Recognition of ribosomal protein bL9 by a helical minibinder

A histidine near the start of a helix lay at the center of the site, with a tyrosine one turn farther along and a short strand and a glycine-containing loop nearby. This surface belonged to the target, large ribosomal subunit protein bL9 from Candidatus Kaiserbacteria. All structures and effects on binding described here were predicted by computation, not measured.

Target sequence: MQVILLRDVTGIGQKGSVKNVSDGHALNYLIPNRLVEMATPEKIKEYEKQKADDAAAAAQKEKEWTELAKHIDGKKIEMKANAGKQGHLYEKISGGHIATAIREQLKITIPPDAVAPKMSIKEIGEWPVEIKLGIHKATIIVTVKS

Starting binder, 70 residues: SKPTPKELAEDIAESFKEEGQIEKKNEKAFLEEARDAFKHKGFSEEEIKEGLKEAKEIFKKALKEVEENQ

Modelled complex:
């Protein structure tokens, strides 16, 4: 039977594709687990429209991120933190803290994964921080002061 | 009617065949899907263990058939 994949199914296909599967596979596993739905003409048309809308939204976001990356590359922000006499921070500044400061000080919207989750700053100084904007990258200079 | 583990594994293998996915690299993915399907149908752990042995044989047989037709 023809089915529309509601999520990726290894060996069968990707979310949103129309695939042929055996009736037993569909009826005994794929449909009951909400991995696929039966492909009617109305469902296919609805899914094609949703895919087109999602692709258009993604393309618009990529255009916006391209422009944003060009605009903010090399911009500077400041963050205050408590440090010892040798400049080591008592508490590290996480990627999440950096992302929040970027949004607030530059008054921009950036994706949740723009600053790597493992990114941290442990000392005062000037730190180049890479910002991921879709497939584009920008560098923000973060100045940490006590 | 409720399928046996063998029948369900044959159905899954047929879907892989329809999509041209009967390849050695996909054996692990096939067995993982068969296991999940057996659990969903409420088979016992012993039935699942035996069914996976049958599923592995089914996939190997399908691989041989694909290679002979190339």
């Amino acid at each position: 039977m023809q089915v529309i994949l509601l999520r990726d199914v290894t060996g069968i296909g990707q979310k949103g594709s129309v695939k042929n599967v055996s009736d037993g596979h569909a009826l005994n596993y794929l449909i009951p687990n909400r991995l696929v739905e039966m492909a009617t003409p109305e469902k296919i048309k609805e899914y094609e429209k949703q895919k087109a809308d999602d692709a258009a939204a993604a393309a618009q976001k990529e255009k916006e991120w391209t422009e944003l990356a060009k605009h903010i590359d090399g911009k500077k922000i400041e963050m205050k933190a408590n440090a010892g006499k040798q400049g080591h921070l008592y508490e590290k500044i996480s990627g999440g803290h950096i992302a929040t400061a970027i949004r607030e000080q530059l008054k921009i919207t950036i994706p949740p994964d723009a600053v790597a989750p493992k990114m941290s700053i442990k000392e005062i100084g000037e730190w180049p921080v890479e910002i991921k904007l879709g497939i584009h990258k920008a560098t923000i200079i973060v100045t940490v002061k006590s | 009617s409720k399928p046996t583990p063998k029948e369900l594994a044959e159905d899954i293998a047929e879907s892989f065949k329809e999509e041209g996915q009967i390849e050695k690299k996909n054996e692990k993915a096939f067995l993982e899907e068969a296991r999940d399907a057996f659990k969903h149908k409420g088979f016992s752990e012993e039935e699942i263990k035996e069914g996976l042995k049958e599923a592995k044989e089914i996939f190997k047989k399908a691989l041989k058939e694909v290679e002979e037709n190339q």

The binder's first helix set Asp11, Glu14 and Ser15 around target Ser22 and His25, and laid Phe16 on the target's Gly11–Ile12 loop. Its second helix ran past target Asn28 and Tyr29. Each variant was made from, and compared with, the best design so far, called the parent. All mutations were in the binder.

The Lys41→Met variant outperformed the starting design in silico by a wide margin and became the parent. Both side chains rested on target Asn28 from the second helix, and binder Glu33 gained packing against target His25. Methionine may have covered Asn28 without the cost of partly burying a charge.

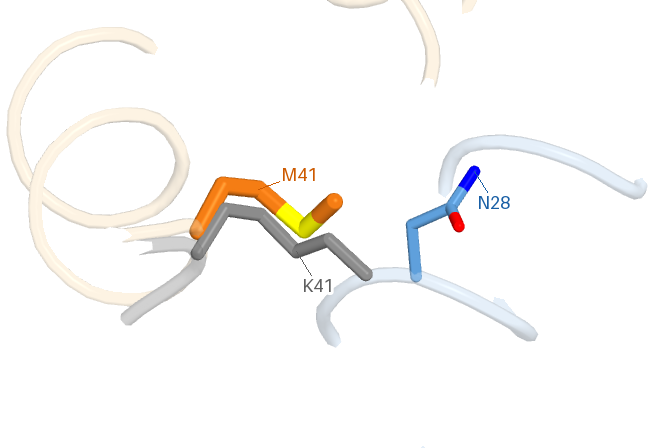
Lys41→Met beside target Asn28, with the old side chain in gray, the new one in orange and the target in blue. Throughout, dashed lines are the polar contacts of just the one model drawn; the text follows the consensus of the predictions, so the two can differ.

Ser15→Asp, in the first helix, greatly underperformed the parent in silico. Aspartate retained serine's hydrogen bonds to target Ser22 and His25, but binder Asp11 lost its backbone hydrogen bond to Ser22 and its contact with target Gly24. Despite some new packing elsewhere, the larger, charged group apparently disturbed a closely fitted polar network.

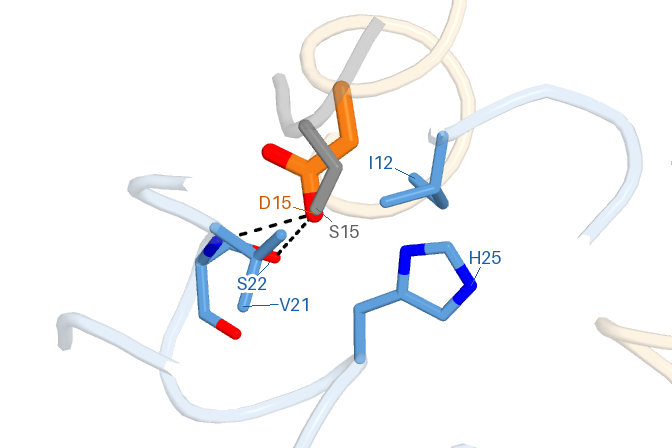
Ser15→Asp with target Ile12, Val21, Ser22 and His25.

His40→Ala outperformed the parent in the predictions and was carried forward. From the second helix, histidine had hydrogen-bonded to target Asn33 and the Asn28 backbone, whereas alanine kept only the contact with target Tyr29. The contacts did not explain the gain, although hydrogen bonds do not always repay the cost of stripping water from their partners.

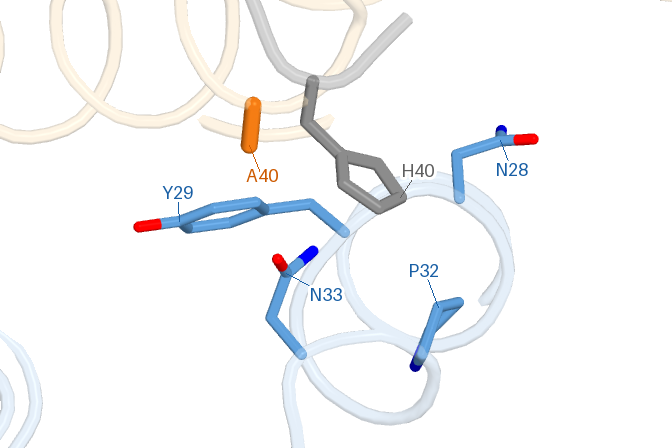
His40→Ala with target Asn28, Tyr29, Pro32 and Asn33.

Gln21→Asn/Phe38→Tyr roughly matched the parent in silico and was not retained. In the loop between the binder's helices, glutamine had only grazed target Gly11, while asparagine hydrogen-bonded to its backbone. Position 38 made no consistent target contact with either ring.

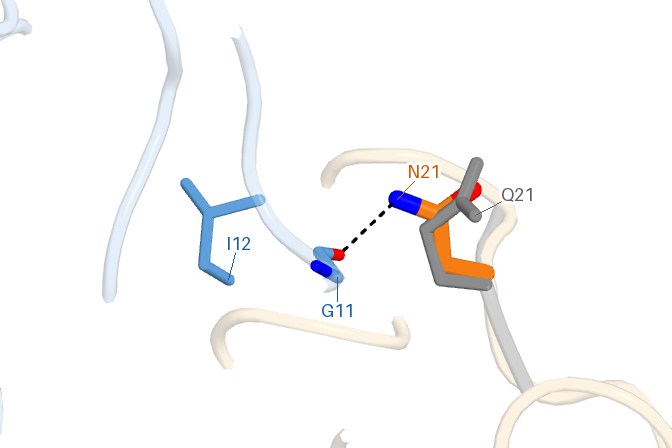
Gln21→Asn beside target Gly11 and Ile12.

With Ser15→Asp/Phe16→Gly, the binder underperformed severely in silico. It could not be placed reliably on the target, so its contacts were unknown. Aspartate had already been harmful alone; glycine also removed the ring covering target Gly11 and Ile12 and may have loosened the first helix.

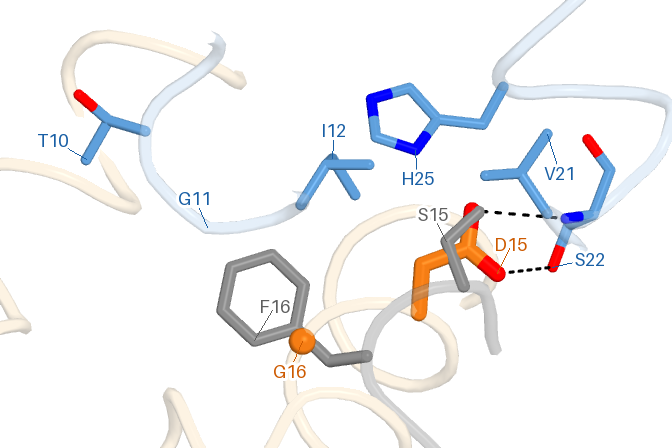
Ser15→Asp/Phe16→Gly with target Gly11, Ile12, Ser22 and His25.

Glu19→Gln/Glu23→Ser made little computed difference, and the parent stayed. Glutamine, at the end of the first helix, gave up the salt bridge to target Lys19, kept the hydrogen bond to the target's Asn20 backbone and added contact with its Ile12. Binder loop position 23 had no steady contact before or after. The salt bridge therefore seemed dispensable.

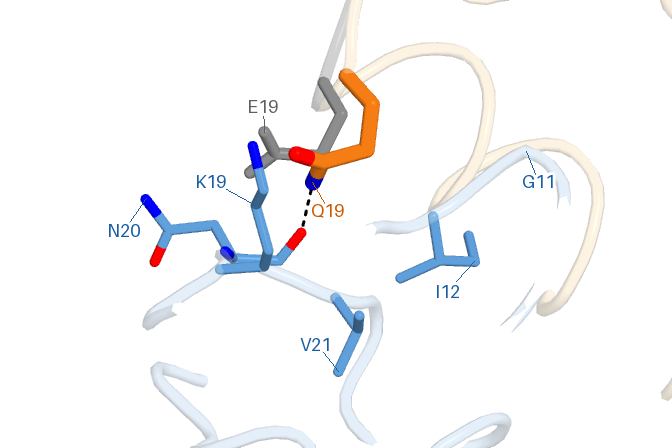
Glu19→Gln with target Ile12, Lys19 and Asn20.

Asp11→Asn/Gln21→Asn heavily underperformed in silico and gave no dependable binding geometry. In the parent, Asp11 had lain against target Gly24 and His25, where a negative charge could suit the start of a helix. The earlier tolerance of Asn21 cast suspicion on position 11, although that mutation was never tested alone.

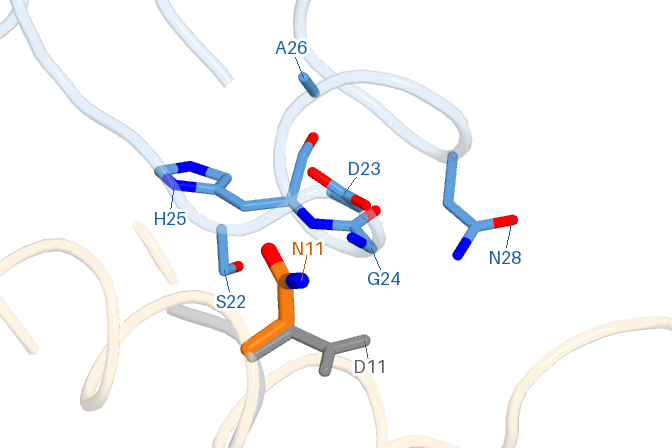
Asp11→Asn, overlaid on the parent's pose, with target Ser22, Asp23, Gly24 and His25.

Glu19→Ile/Gln21→Asn outperformed the parent in silico, and both mutations were kept. Isoleucine exchanged glutamate's polar links to target Lys19 and Asn20 for nonpolar contact with target Ile12, while Asn21 again hydrogen-bonded to the target's Gly11 backbone. Together they plausibly fitted this target loop better, but neither could be credited separately.

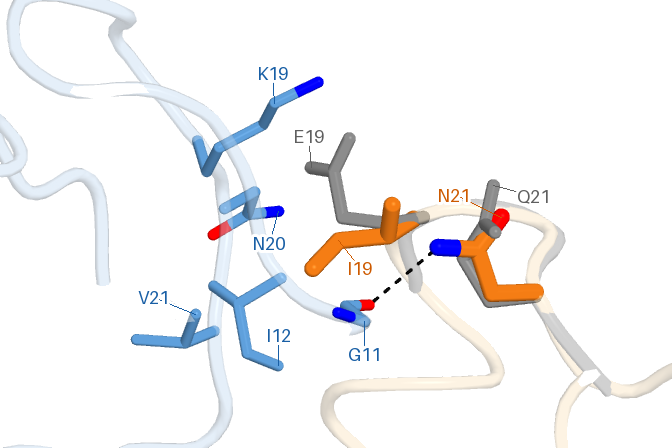
Glu19→Ile/Gln21→Asn with target Gly11, Ile12, Lys19 and Asn20.

The Ala37→Phe variant underperformed this new parent in the predictions. Alanine, in the second helix, had touched only target Tyr29; the ring also reached target His25 and Asn28. Binder Pro3 and Met41, however, both lost Asn28, suggesting that the added bulk displaced useful neighbors.

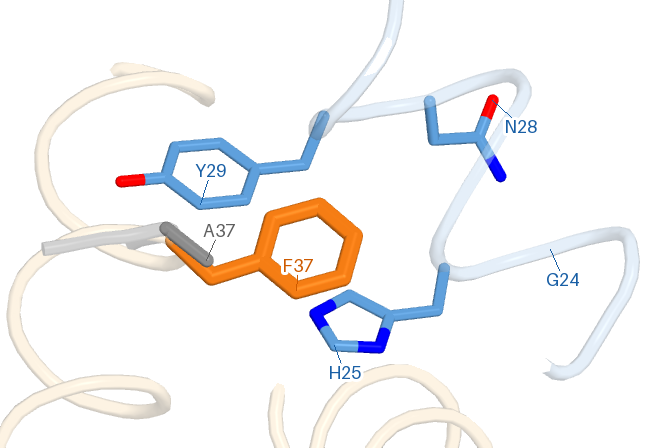
Ala37→Phe with target Gly24, His25, Asn28 and Tyr29.

Ile19→Gln ran about level with the parent in silico, so isoleucine remained. Glutamine still touched target Ile12 and restored contact with target Lys19 and the hydrogen bond to the Asn20 backbone. With Asn21 present in the binder, position 19 apparently did not need to be strictly hydrophobic.

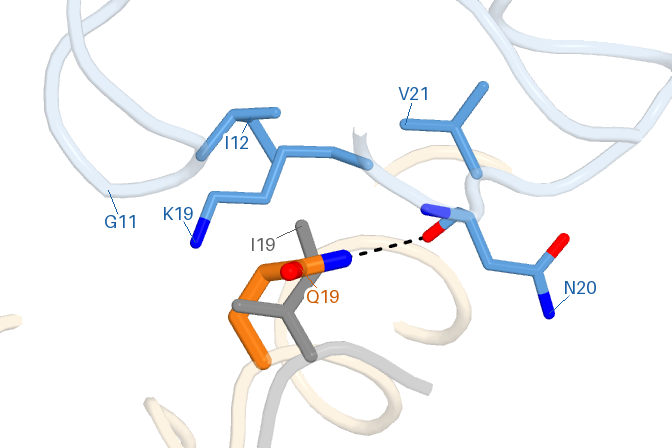
Ile19→Gln with target Ile12, Lys19 and Asn20.

Glu14→Pro underperformed by a large computed margin. Glutamate had leaned on target Ser22, which proline scarcely reached, and binder Ala29 lost target Thr10. Proline lacks the amide hydrogen that a helix requires, so distortion of the first helix was a likely cause.

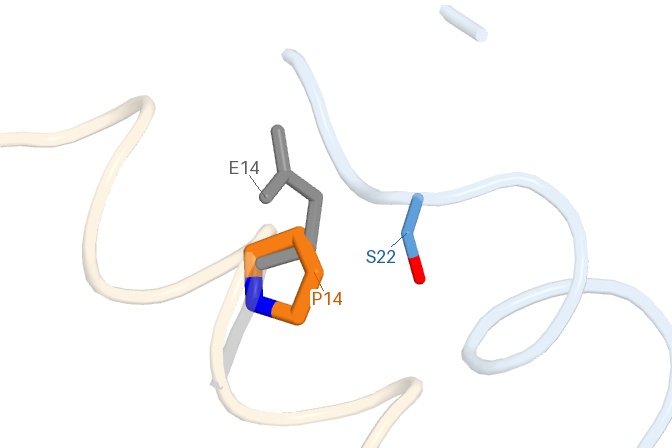
Glu14→Pro beside target Ser22.

For Ser15→Thr, predicted performance was essentially unchanged, and serine was kept. Threonine reproduced the packing against target Val21 and His25 and the hydrogen bonds to Ser22 and His25. There seemed to be room for an extra methyl group when the hydroxyl was preserved.

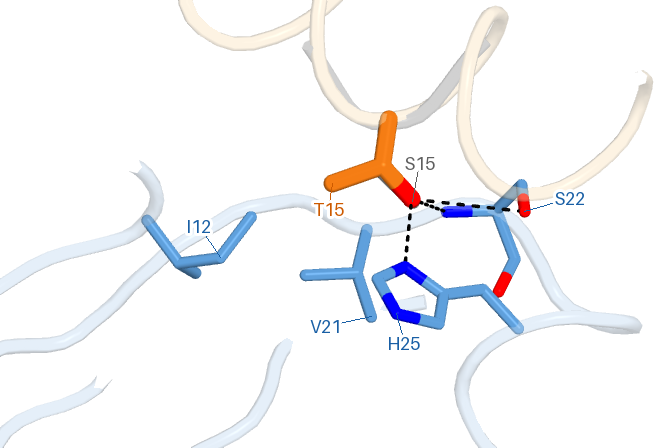
Ser15→Thr with target Ile12, Val21, Ser22 and His25.

Ala37→Tyr/Ala40→His underperformed the parent in silico. Where the alanines had simply touched target Tyr29, tyrosine added hydrogen bonds to target Asn28 and the Gly24 backbone, and histidine recovered its former ones. Binder Pro3 and Met41 again lost Asn28. The result agreed with the earlier preference for alanine at each position.

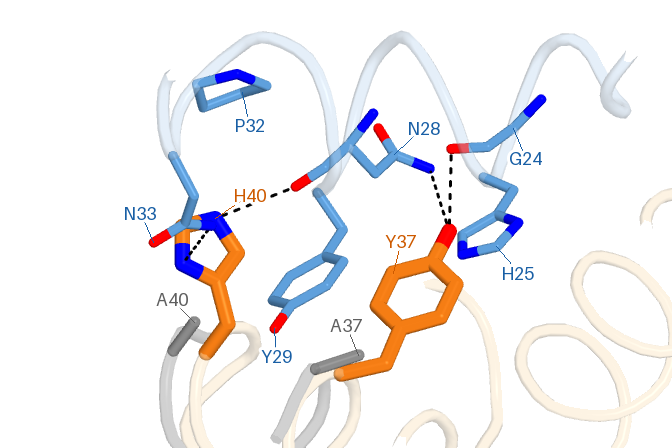
Ala37→Tyr/Ala40→His with target Gly24, Asn28, Tyr29 and Asn33.

In silico, Ser15→Leu/Phe16→Val drastically underperformed the parent. No trustworthy arrangement of the complex emerged. Leucine lacked the hydroxyl that had engaged target Ser22 and His25, and valine offered less surface to target Gly11 and Ile12; either loss could have been responsible.

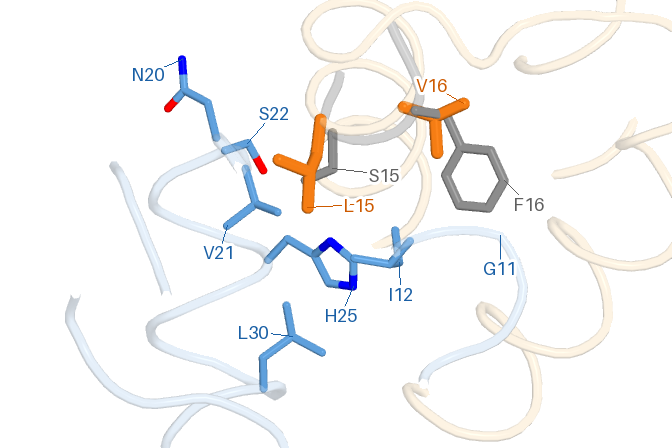
Ser15→Leu/Phe16→Val, overlaid on the parent's pose, with target Gly11, Ile12, Ser22 and His25.

Glu33→Tyr was on a par with the parent in the predictions and was not adopted. Like glutamate, this second-helix tyrosine hydrogen-bonded to target His25 and lay against His25 and Tyr29. It also reached target Val9 and Ile12, a gain perhaps offset as binder Ala29 parted from target Thr10.

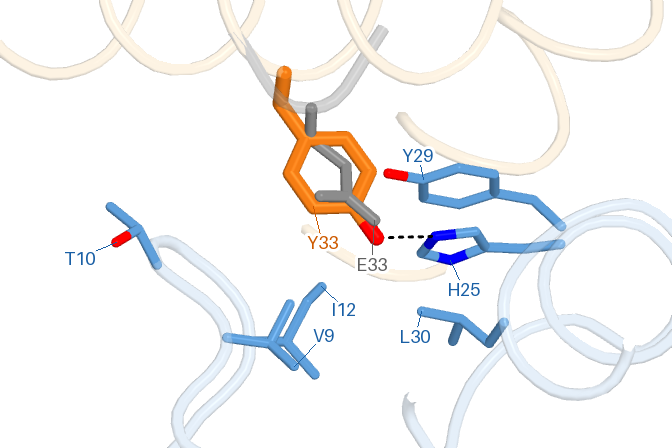
Glu33→Tyr with target Val9, Ile12, His25 and Tyr29.

Phe16→Lys gave a variant that underperformed in silico. A hydrogen bond to the target's Gly11 backbone replaced the ring's packing over Gly11 and Ile12, and binder Ala29 and Glu33 lost packing contacts as well. The ring probably both covered this nonpolar patch and helped seat the second helix.

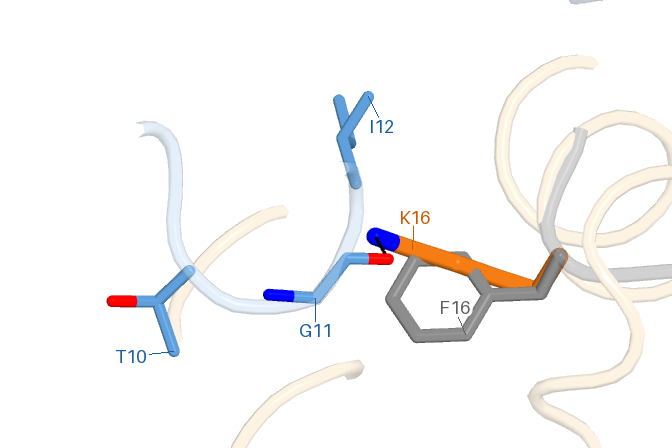
Phe16→Lys with target Thr10, Gly11 and Ile12.

Glu14→Ser performed much like the parent in silico and was not carried forward. Serine, like proline, only brushed target Ser22, where glutamate had packed. That contact thus appeared to matter little, supporting a backbone explanation for the effect of proline.

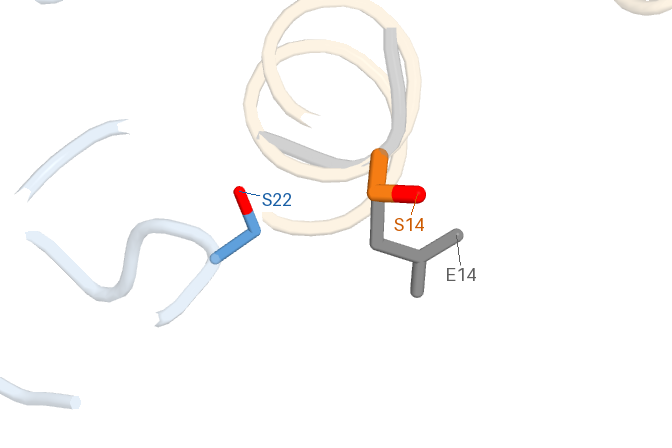
Glu14→Ser beside target Ser22.

The best design overall was Glu19→Ile/Gln21→Asn/His40→Ala/Lys41→Met. It far outperformed the starting binder in silico, and its interface was predicted with confidence.

Final sequence: SKPTPKELAEDIAESFKEIGNIEKKNEKAFLEEARDAFKAMGFSEEEIKEGLKEAKEIFKKALKEVEENQ

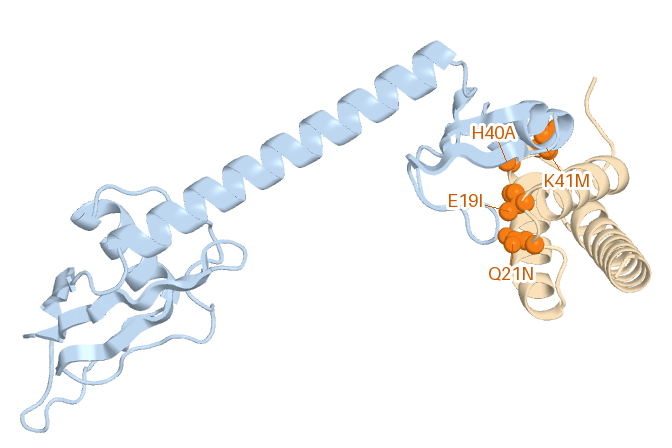
The final complex, with the target in pale blue, the binder in pale orange and the side chains that differ from the start as orange spheres.

The predictions favored a binder anchored by its first helix, with a small hydroxyl side chain, serine or threonine, at position 15 to engage target Ser22 and His25, and with phenylalanine at 16 over target Gly11 and Ile12. Aspartate at 11 also appeared important, on less direct evidence. Nearby, they favored binder Asn21 paired with isoleucine or glutamine at 19. In the second helix they preferred alanine at 37 and 40, facing target Tyr29, and methionine at 41 against target Asn28. Binder position 33 accepted glutamate or tyrosine, and position 14 glutamate or serine. The changes to avoid were aspartate at 15, lysine at 16, proline at 14 and bulky rings at 37 or 40, even where these offered additional hydrogen bonds.